# Side-chain edits to a helical minibinder against an actinomycete thioesterase

The surface that the binder covered on this thioesterase from Actinomycetes had two main parts. A group of helices presented aromatic rings among polar and acidic side chains. Beside them, strands offered aliphatic side chains, threonines and exposed backbone, with basic residues at the margin.

Target sequence: MSGRRVGAYKEPGDDNVAETTEELGSSRPFVVEITVRGYETDTQGHLNQAVYLQYAEHARWSLLQAAGIRQSAMVERRIGPVTIETTIRYKRELRAGDETQVSCAFLWGEGKTFVIEQTVTTADGMVAAELSAVGGLLDLDQRKLLPDPRAAFRELATDPALLSLG

The binder was a 74-residue miniprotein built from two helices.

Starting sequence: SKTAAERVEDQRKLYLEVNKSFAEYLKKLAKSGEPEEEQERVRKFSEAMMKLNKIFAEYFGENKPELAAELEKQ

The two are predicted to dock like this:
Amino acid sequence: MSGRRVGAYKEPGDDNVAETTEELGSSRPFVVEITVRGYETDTQGHLNQAVYLQYAEHARWSLLQAAGIRQSAMVERRIGPVTIETTIRYKRELRAGDETQVSCAFLWGEGKTFVIEQTVTTADGMVAAELSAVGGLLDLDQRKLLPDPRAAFRELATDPALLSLG
Amino acid sequence: SKTAAERVEDQRKLYLEVNKSFAEYLKKLAKSGEPEEEQERVRKFSEAMMKLNKIFAEYFGENKPELAAELEKQ
């Protein structure tokens, strides 16, 4: 589960690859690891608040990609995931070099909208930010939300269980 | 407290703020000493997000009543 749990953008060490072993009885949430870069910080050395949203978007796309849904496939289908409302609570400043994990989970309802819950956590386990978003799938041509986003995601995904779509 | 229509307007402003932030981000990336592959990856990601966010901000501006109704169902 190493690549799926941590996202696929960082190469493991070249000669120090360790096996990842799951603990019994528990699945881990999907997360990506992001190290804060200097160009992402403001003049006080803190991660820019808008960049937290970029981290969240990156984690969402990383989860979709892990489930087998490429951005290009959605564009080819003329649909795009959209957030209708985003709530973010900033709890700690982040600085260049900080190692973070960004979690991402889809919570499904019955209609056109769904919820995405995300948490930005530092390497020492402290919560830096919490996000909750109401989302949907926009038909880019008709300019309306798809009535059944779960069906659309199931059709696109090779591993829908990662999106809580069994 | 805020009405659903005001919350839709807040989300539209958020998309616009992200677009503005991405433009500033690309300027910083062009000046950074980061490896070329990382600069290109971040730039491509930022450009894609800016494009989608612009489309979404325009949609929100055009469709506030419908979107407010969706938020009221939550």

All structures and effects described here were predicted by a structural model and have not been verified by experiment. Each trial edited the current lead, meaning the best-ranked binder up to that point, and was compared with it.

## Trial 1: Phe45Asn

Phe45, in the binder's second helix, rested against target Trp61. Replacing it with asparagine greatly increased predicted affinity, and the variant became the current lead.

Asn45 had no lasting partner on the target. In the first helix, however, binder Leu29 and Ser32 now met target Tyr39, and binder Lys28 hydrogen-bonded to the backbone of target Thr41, while some hydrogen bonds to target Thr83 disappeared. The gain may have reflected a shift in the binder's seating more than anything asparagine did locally.

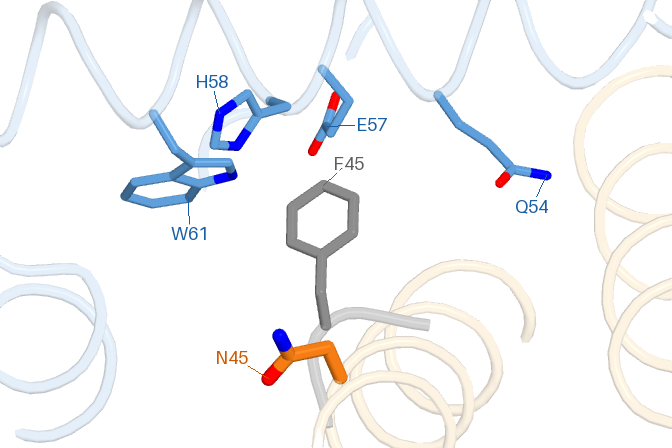
Phe45Asn, with the old side chain in gray, the new one in orange, and target Gln54, Glu57, His58 and Trp61 in blue. In every panel, a dashed line is a polar contact in that particular model; the text goes by what most predictions agree on, which may be fewer bonds.

## Trial 2: Arg7Trp

Near the start of the first helix, binder Arg7 formed a salt bridge with target Glu85. Tryptophan in its place ranked far worse and was not kept.

The model could not place this variant reliably on the target. Plausibly, a bulky, rigid ring was a poor substitute for a polar partner of the glutamate.

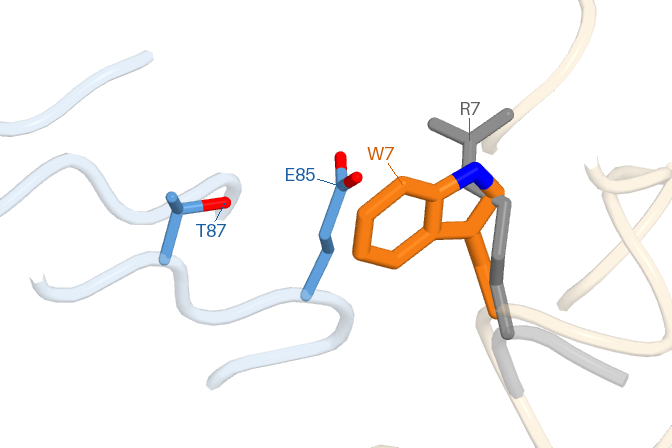
Arg7Trp beside target Glu85 and Thr87.

## Trial 3: Glu70Pro

Proline replaced binder Glu70, which lay against target Lys112 near the end of the second helix. The edit was expected to reduce affinity, so the current lead stood.

Pro70 touched target Thr113 and nearby binder residues reached target Leu145, but binder Gln74 lost target Val134. Proline lacks the backbone hydrogen that a helix uses for bonding, so it may have distorted this end.

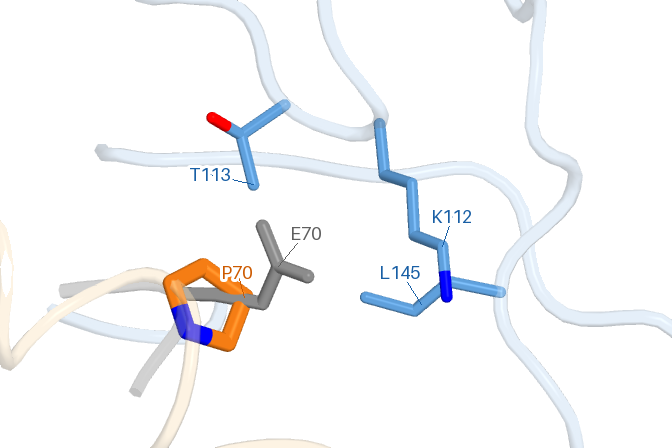
Glu70Pro with target Lys112, Thr113 and Leu145.

## Trial 4: Phe22Tyr

This edit added a hydroxyl to binder Phe22, a first-helix ring that leaned on target Gln54. The calculation favored it, and Tyr22 was carried forward.

The ring kept its contact and gained a hydrogen bond to target Glu57. Binder Gln11 and Tyr15 also recovered hydrogen bonds to target Thr83. Tyrosine probably suited the site because it served a nearby carboxylate without sacrificing packing.

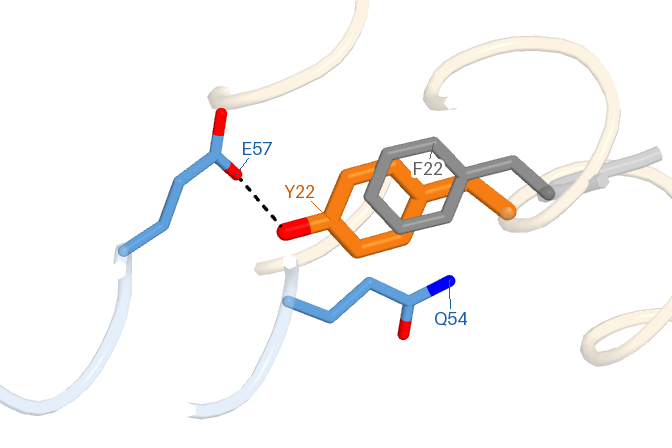
Phe22Tyr next to target Gln54 and Glu57.

## Trial 5: Tyr25Gln

One helical turn along, binder Tyr25 contacted target Tyr39, Glu40 and Gln54. With glutamine there, the design ranked better and became the current lead.

Gln25 hydrogen-bonded to target Gln54, while the ring's packing was lost. A slimmer, flexible side chain may have fitted this partly polar patch more easily, despite touching less of it.

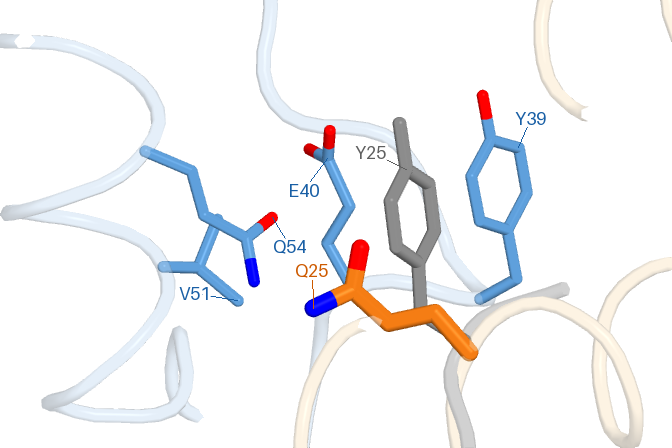
Tyr25Gln among target Tyr39, Glu40, Val51 and Gln54.

## Trial 6: Phe56Asp

In the second helix, binder Phe56 covered target Gly80, Pro81, Val82 and Leu138. Changing it to aspartate left predicted affinity about the same, and the edit was not adopted.

Asp56 retained only target Val82, and some first-helix hydrogen bonds to target Thr83 were lost. Putting a charge on a nonpolar patch usually carries a cost, so the contacts did not explain this tolerance.

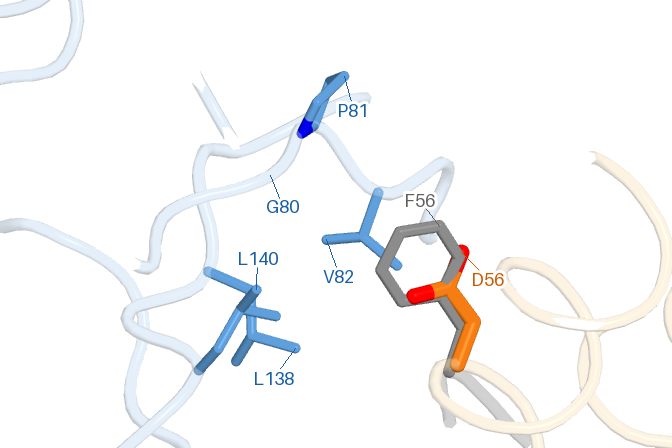
Phe56Asp with target Gly80, Pro81, Val82 and Leu138.

## Trial 7: Val18Gln

Binder Val18, touching target Leu53 from the first helix, was changed to glutamine. The calculation had no clear preference, and valine stayed.

Gln18 hydrogen-bonded to target Gln54 and the backbone of target Ala50, but the Leu53 contact and some bonds to target Thr83 went missing. Gains and losses may have cancelled.

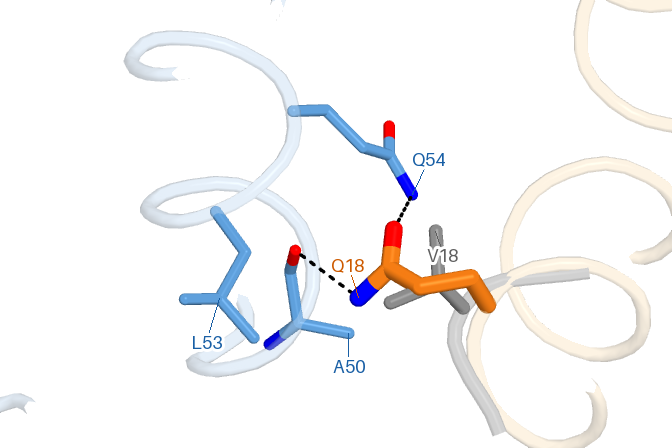
Val18Gln near target Ala50, Leu53 and Gln54.

## Trial 8: Asn45Phe and Phe60Leu

Two edits came together in the binder's second helix. Asn45, which lacked a stable target contact, reverted to phenylalanine, and Phe60, which sat on target Val82 and Ile84, became leucine. The pair was expected to enhance affinity, and both entered the current lead.

Phe45 lay against target His58 and Trp61, while Leu60 kept only target Ile84. Neither edit could be credited alone. Since removing Phe45 had been strongly favored in trial 1, its value may have depended on the surrounding sequence, or Leu60 may have outweighed a cost.

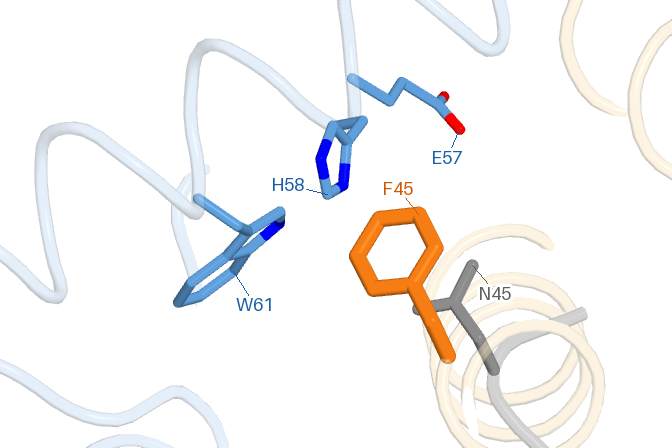
Asn45Phe beside target Glu57, His58 and Trp61.

## Trial 9: Tyr22Thr and Ser32Leu

In the first helix, threonine replaced binder Tyr22, the partner of target Gln54 and Glu57, and leucine replaced binder Ser32, which touched target Tyr39. Predicted affinity decreased, and both edits were dropped.

Thr22 hydrogen-bonded to target Gln54 but no longer reached Glu57. Leu32 still met target Tyr39, although binder Glu34 lost that contact. Losing the long tyrosine was a plausible cause, consistent with trial 4, but the leucine could also have contributed.

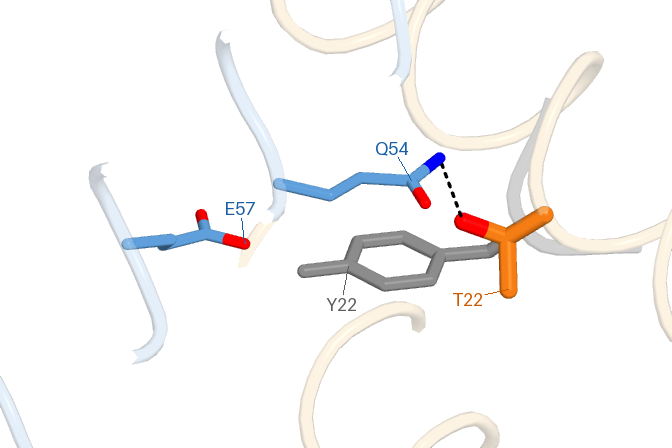
Tyr22Thr with target Gln54 and Glu57.

## Trial 10: Gln11Ile

From the first helix, binder Gln11 lay along target Thr83, Ile84 and Glu85 and hydrogen-bonded to both the backbone and side chain of target Thr86. Isoleucine here was strongly disfavored by the calculation and was discarded.

No dependable bound arrangement emerged. A glutamine amide can donate and accept hydrogen bonds, whereas the isoleucine side chain can do neither, so the edit probably removed an anchor on the target strand.

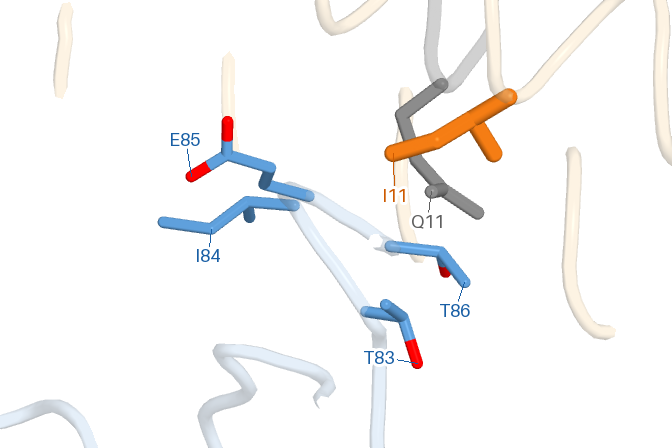
Gln11Ile, overlaid on the current lead's pose, with target Thr83, Ile84, Glu85 and Thr86.

## Trial 11: Met49Gln

Glutamine was tried in place of binder Met49, a second-helix residue in contact with target Glu57 and Trp61. The variant ranked about level with the current lead and did not replace it.

Gln49 stayed against target Glu57 and hydrogen-bonded to Trp61. With similar reach, it apparently traded nonpolar contact for a polar one of comparable value.

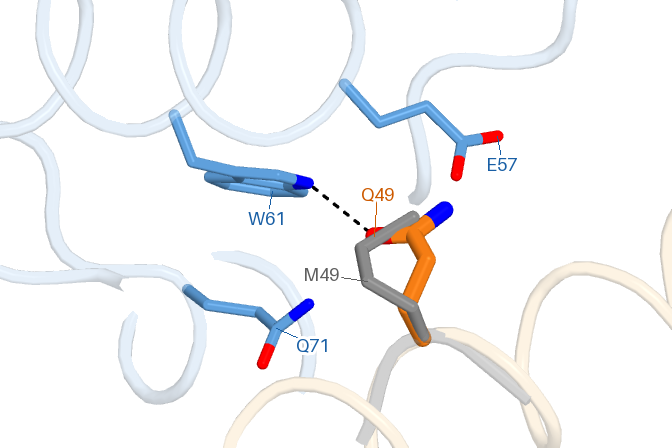
Met49Gln near target Glu57, Trp61 and Gln71.

## Trial 12: Gln25Lys

Binder Gln25, which by now rested on target Glu40 and Val51, became lysine. Little change in affinity was predicted, so glutamine remained.

Lys25 formed a salt bridge with target Glu40, hydrogen-bonded to target Gln54 and touched target Tyr39. Meanwhile, the bridge from binder Arg41 to target Asp15 disappeared. That loss, or the cost of stripping water from charged groups, may have offset the gains.

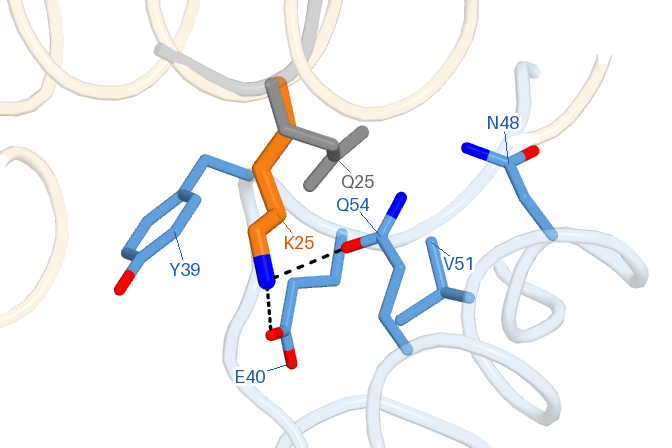
Gln25Lys among target Tyr39, Glu40, Val51 and Gln54.

## Trial 13: Ser21Val and Arg41Leu

Binder Ser21, in the first helix, hydrogen-bonded to target Gln54. Binder Arg41, in the second, touched target Gly13 and paired with target Asp15. Changing them to valine and leucine, respectively, was expected to reduce affinity sharply, and neither edit was kept.

The variant's position on the target was too uncertain to assign contacts. Removing both polar interactions may have been responsible, but the effects could not be separated. The Asp15 bridge alone seemed an insufficient explanation, since trial 12 had lost it without a net penalty.

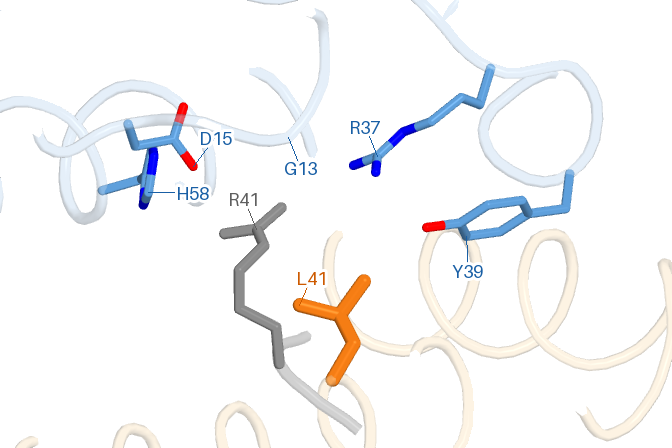
Arg41Leu, overlaid on the current lead's pose, with target Gly13, Asp15 and Arg37.

## Trial 14: Arg7His

Histidine was substituted for binder Arg7, the salt-bridge partner of target Glu85. Predicted affinity held roughly steady, and the current lead retained arginine.

His7 touched target Glu85 and hydrogen-bonded to it. Taken with the tryptophan result, this suggested that the position needed a well-fitting polar partner for the glutamate more than a full positive charge.

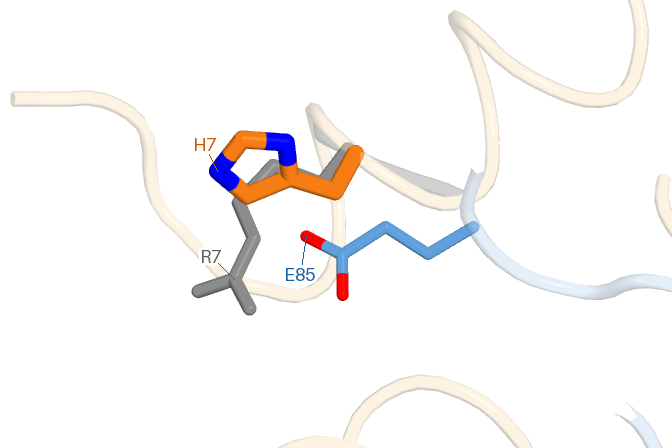
Arg7His beside target Glu85.

## Trial 15: Tyr59Glu

In the second helix, binder Tyr59 spanned target Val82, Leu138, Arg143 and Leu145. Glutamate there was neither favored nor disfavored by the calculation and was not carried forward.

Glu59 kept contact with target Leu138 and Arg143 and formed a salt bridge with the latter. The charge pairing may have compensated for the lost nonpolar contacts.

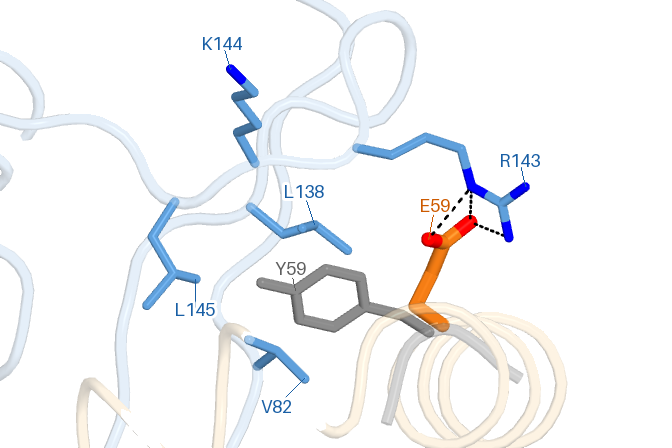
Tyr59Glu with target Val82, Leu138, Arg143 and Leu145.

## Trial 16: Met49Gln and Tyr59Phe

Binder Met49, against target Glu57 and Trp61, again became glutamine, while binder Tyr59, across target Val82, Leu138, Arg143 and Leu145, became phenylalanine. The ranking hardly moved, leaving the current lead in place.

Gln49 hydrogen-bonded to target Trp61 and Gln71, and Phe59 preserved the tyrosine's contacts. Because Met49Gln alone had also been neutral, the hydroxyl of binder Tyr59 probably contributed little.

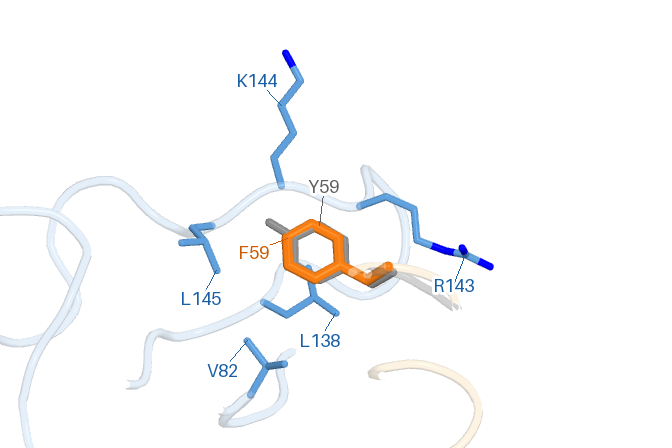
Tyr59Phe against target Val82, Leu138, Arg143 and Leu145.

## The best-ranked design: Phe22Tyr, Tyr25Gln and Phe60Leu

The variant from trial 8 ranked best overall, far better than the start, and its interface was predicted with confidence. It carried Phe22Tyr, Tyr25Gln and Phe60Leu, with position 45 back at its starting phenylalanine.

Final sequence: SKTAAERVEDQRKLYLEVNKSYAEQLKKLAKSGEPEEEQERVRKFSEAMMKLNKIFAEYLGENKPELAAELEKQ

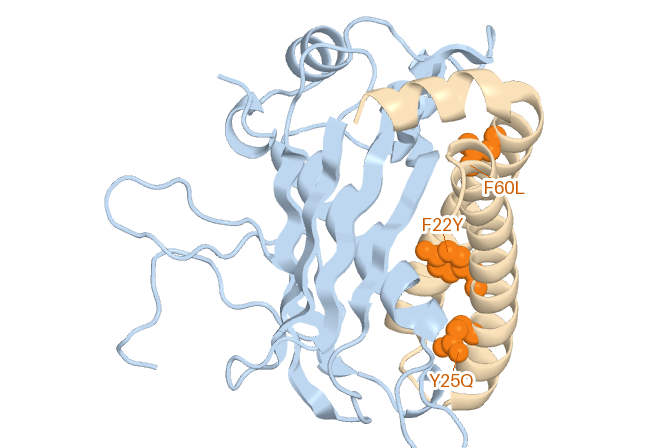
The final complex, with the target in pale blue, the binder in pale orange, and the Phe22Tyr, Tyr25Gln and Phe60Leu side chains as orange spheres.

## What the predictions favored against this target

Along the target strand from Thr83 to Thr86, the predictions favored polar anchors: glutamine at binder position 11 and arginine or histidine at position 7. On the target's helical patch, they favored tyrosine at binder position 22, reaching target Glu57, and a flexible polar residue, glutamine or lysine, at binder position 25. Binder Ser21 and Arg41 were best retained, although they were tested only together.

The binder's second helix supplied much of the nonpolar contact, with Phe45 on target Trp61, Phe56 and Tyr59 around target Val82 and Leu138, and Leu60 on target Ile84. Binder positions 49, 56 and 59 each tolerated a polar replacement, as did position 18 in the first helix, while the preference at position 45 remained unresolved.

The changes to avoid, by these predictions, were tryptophan at binder position 7, isoleucine at 11, proline at 70, nonpolar residues at 21 and 41 together, and Tyr22Thr combined with Ser32Leu. An added hydrogen bond or salt bridge often left predicted affinity unchanged when other contacts were lost along with it.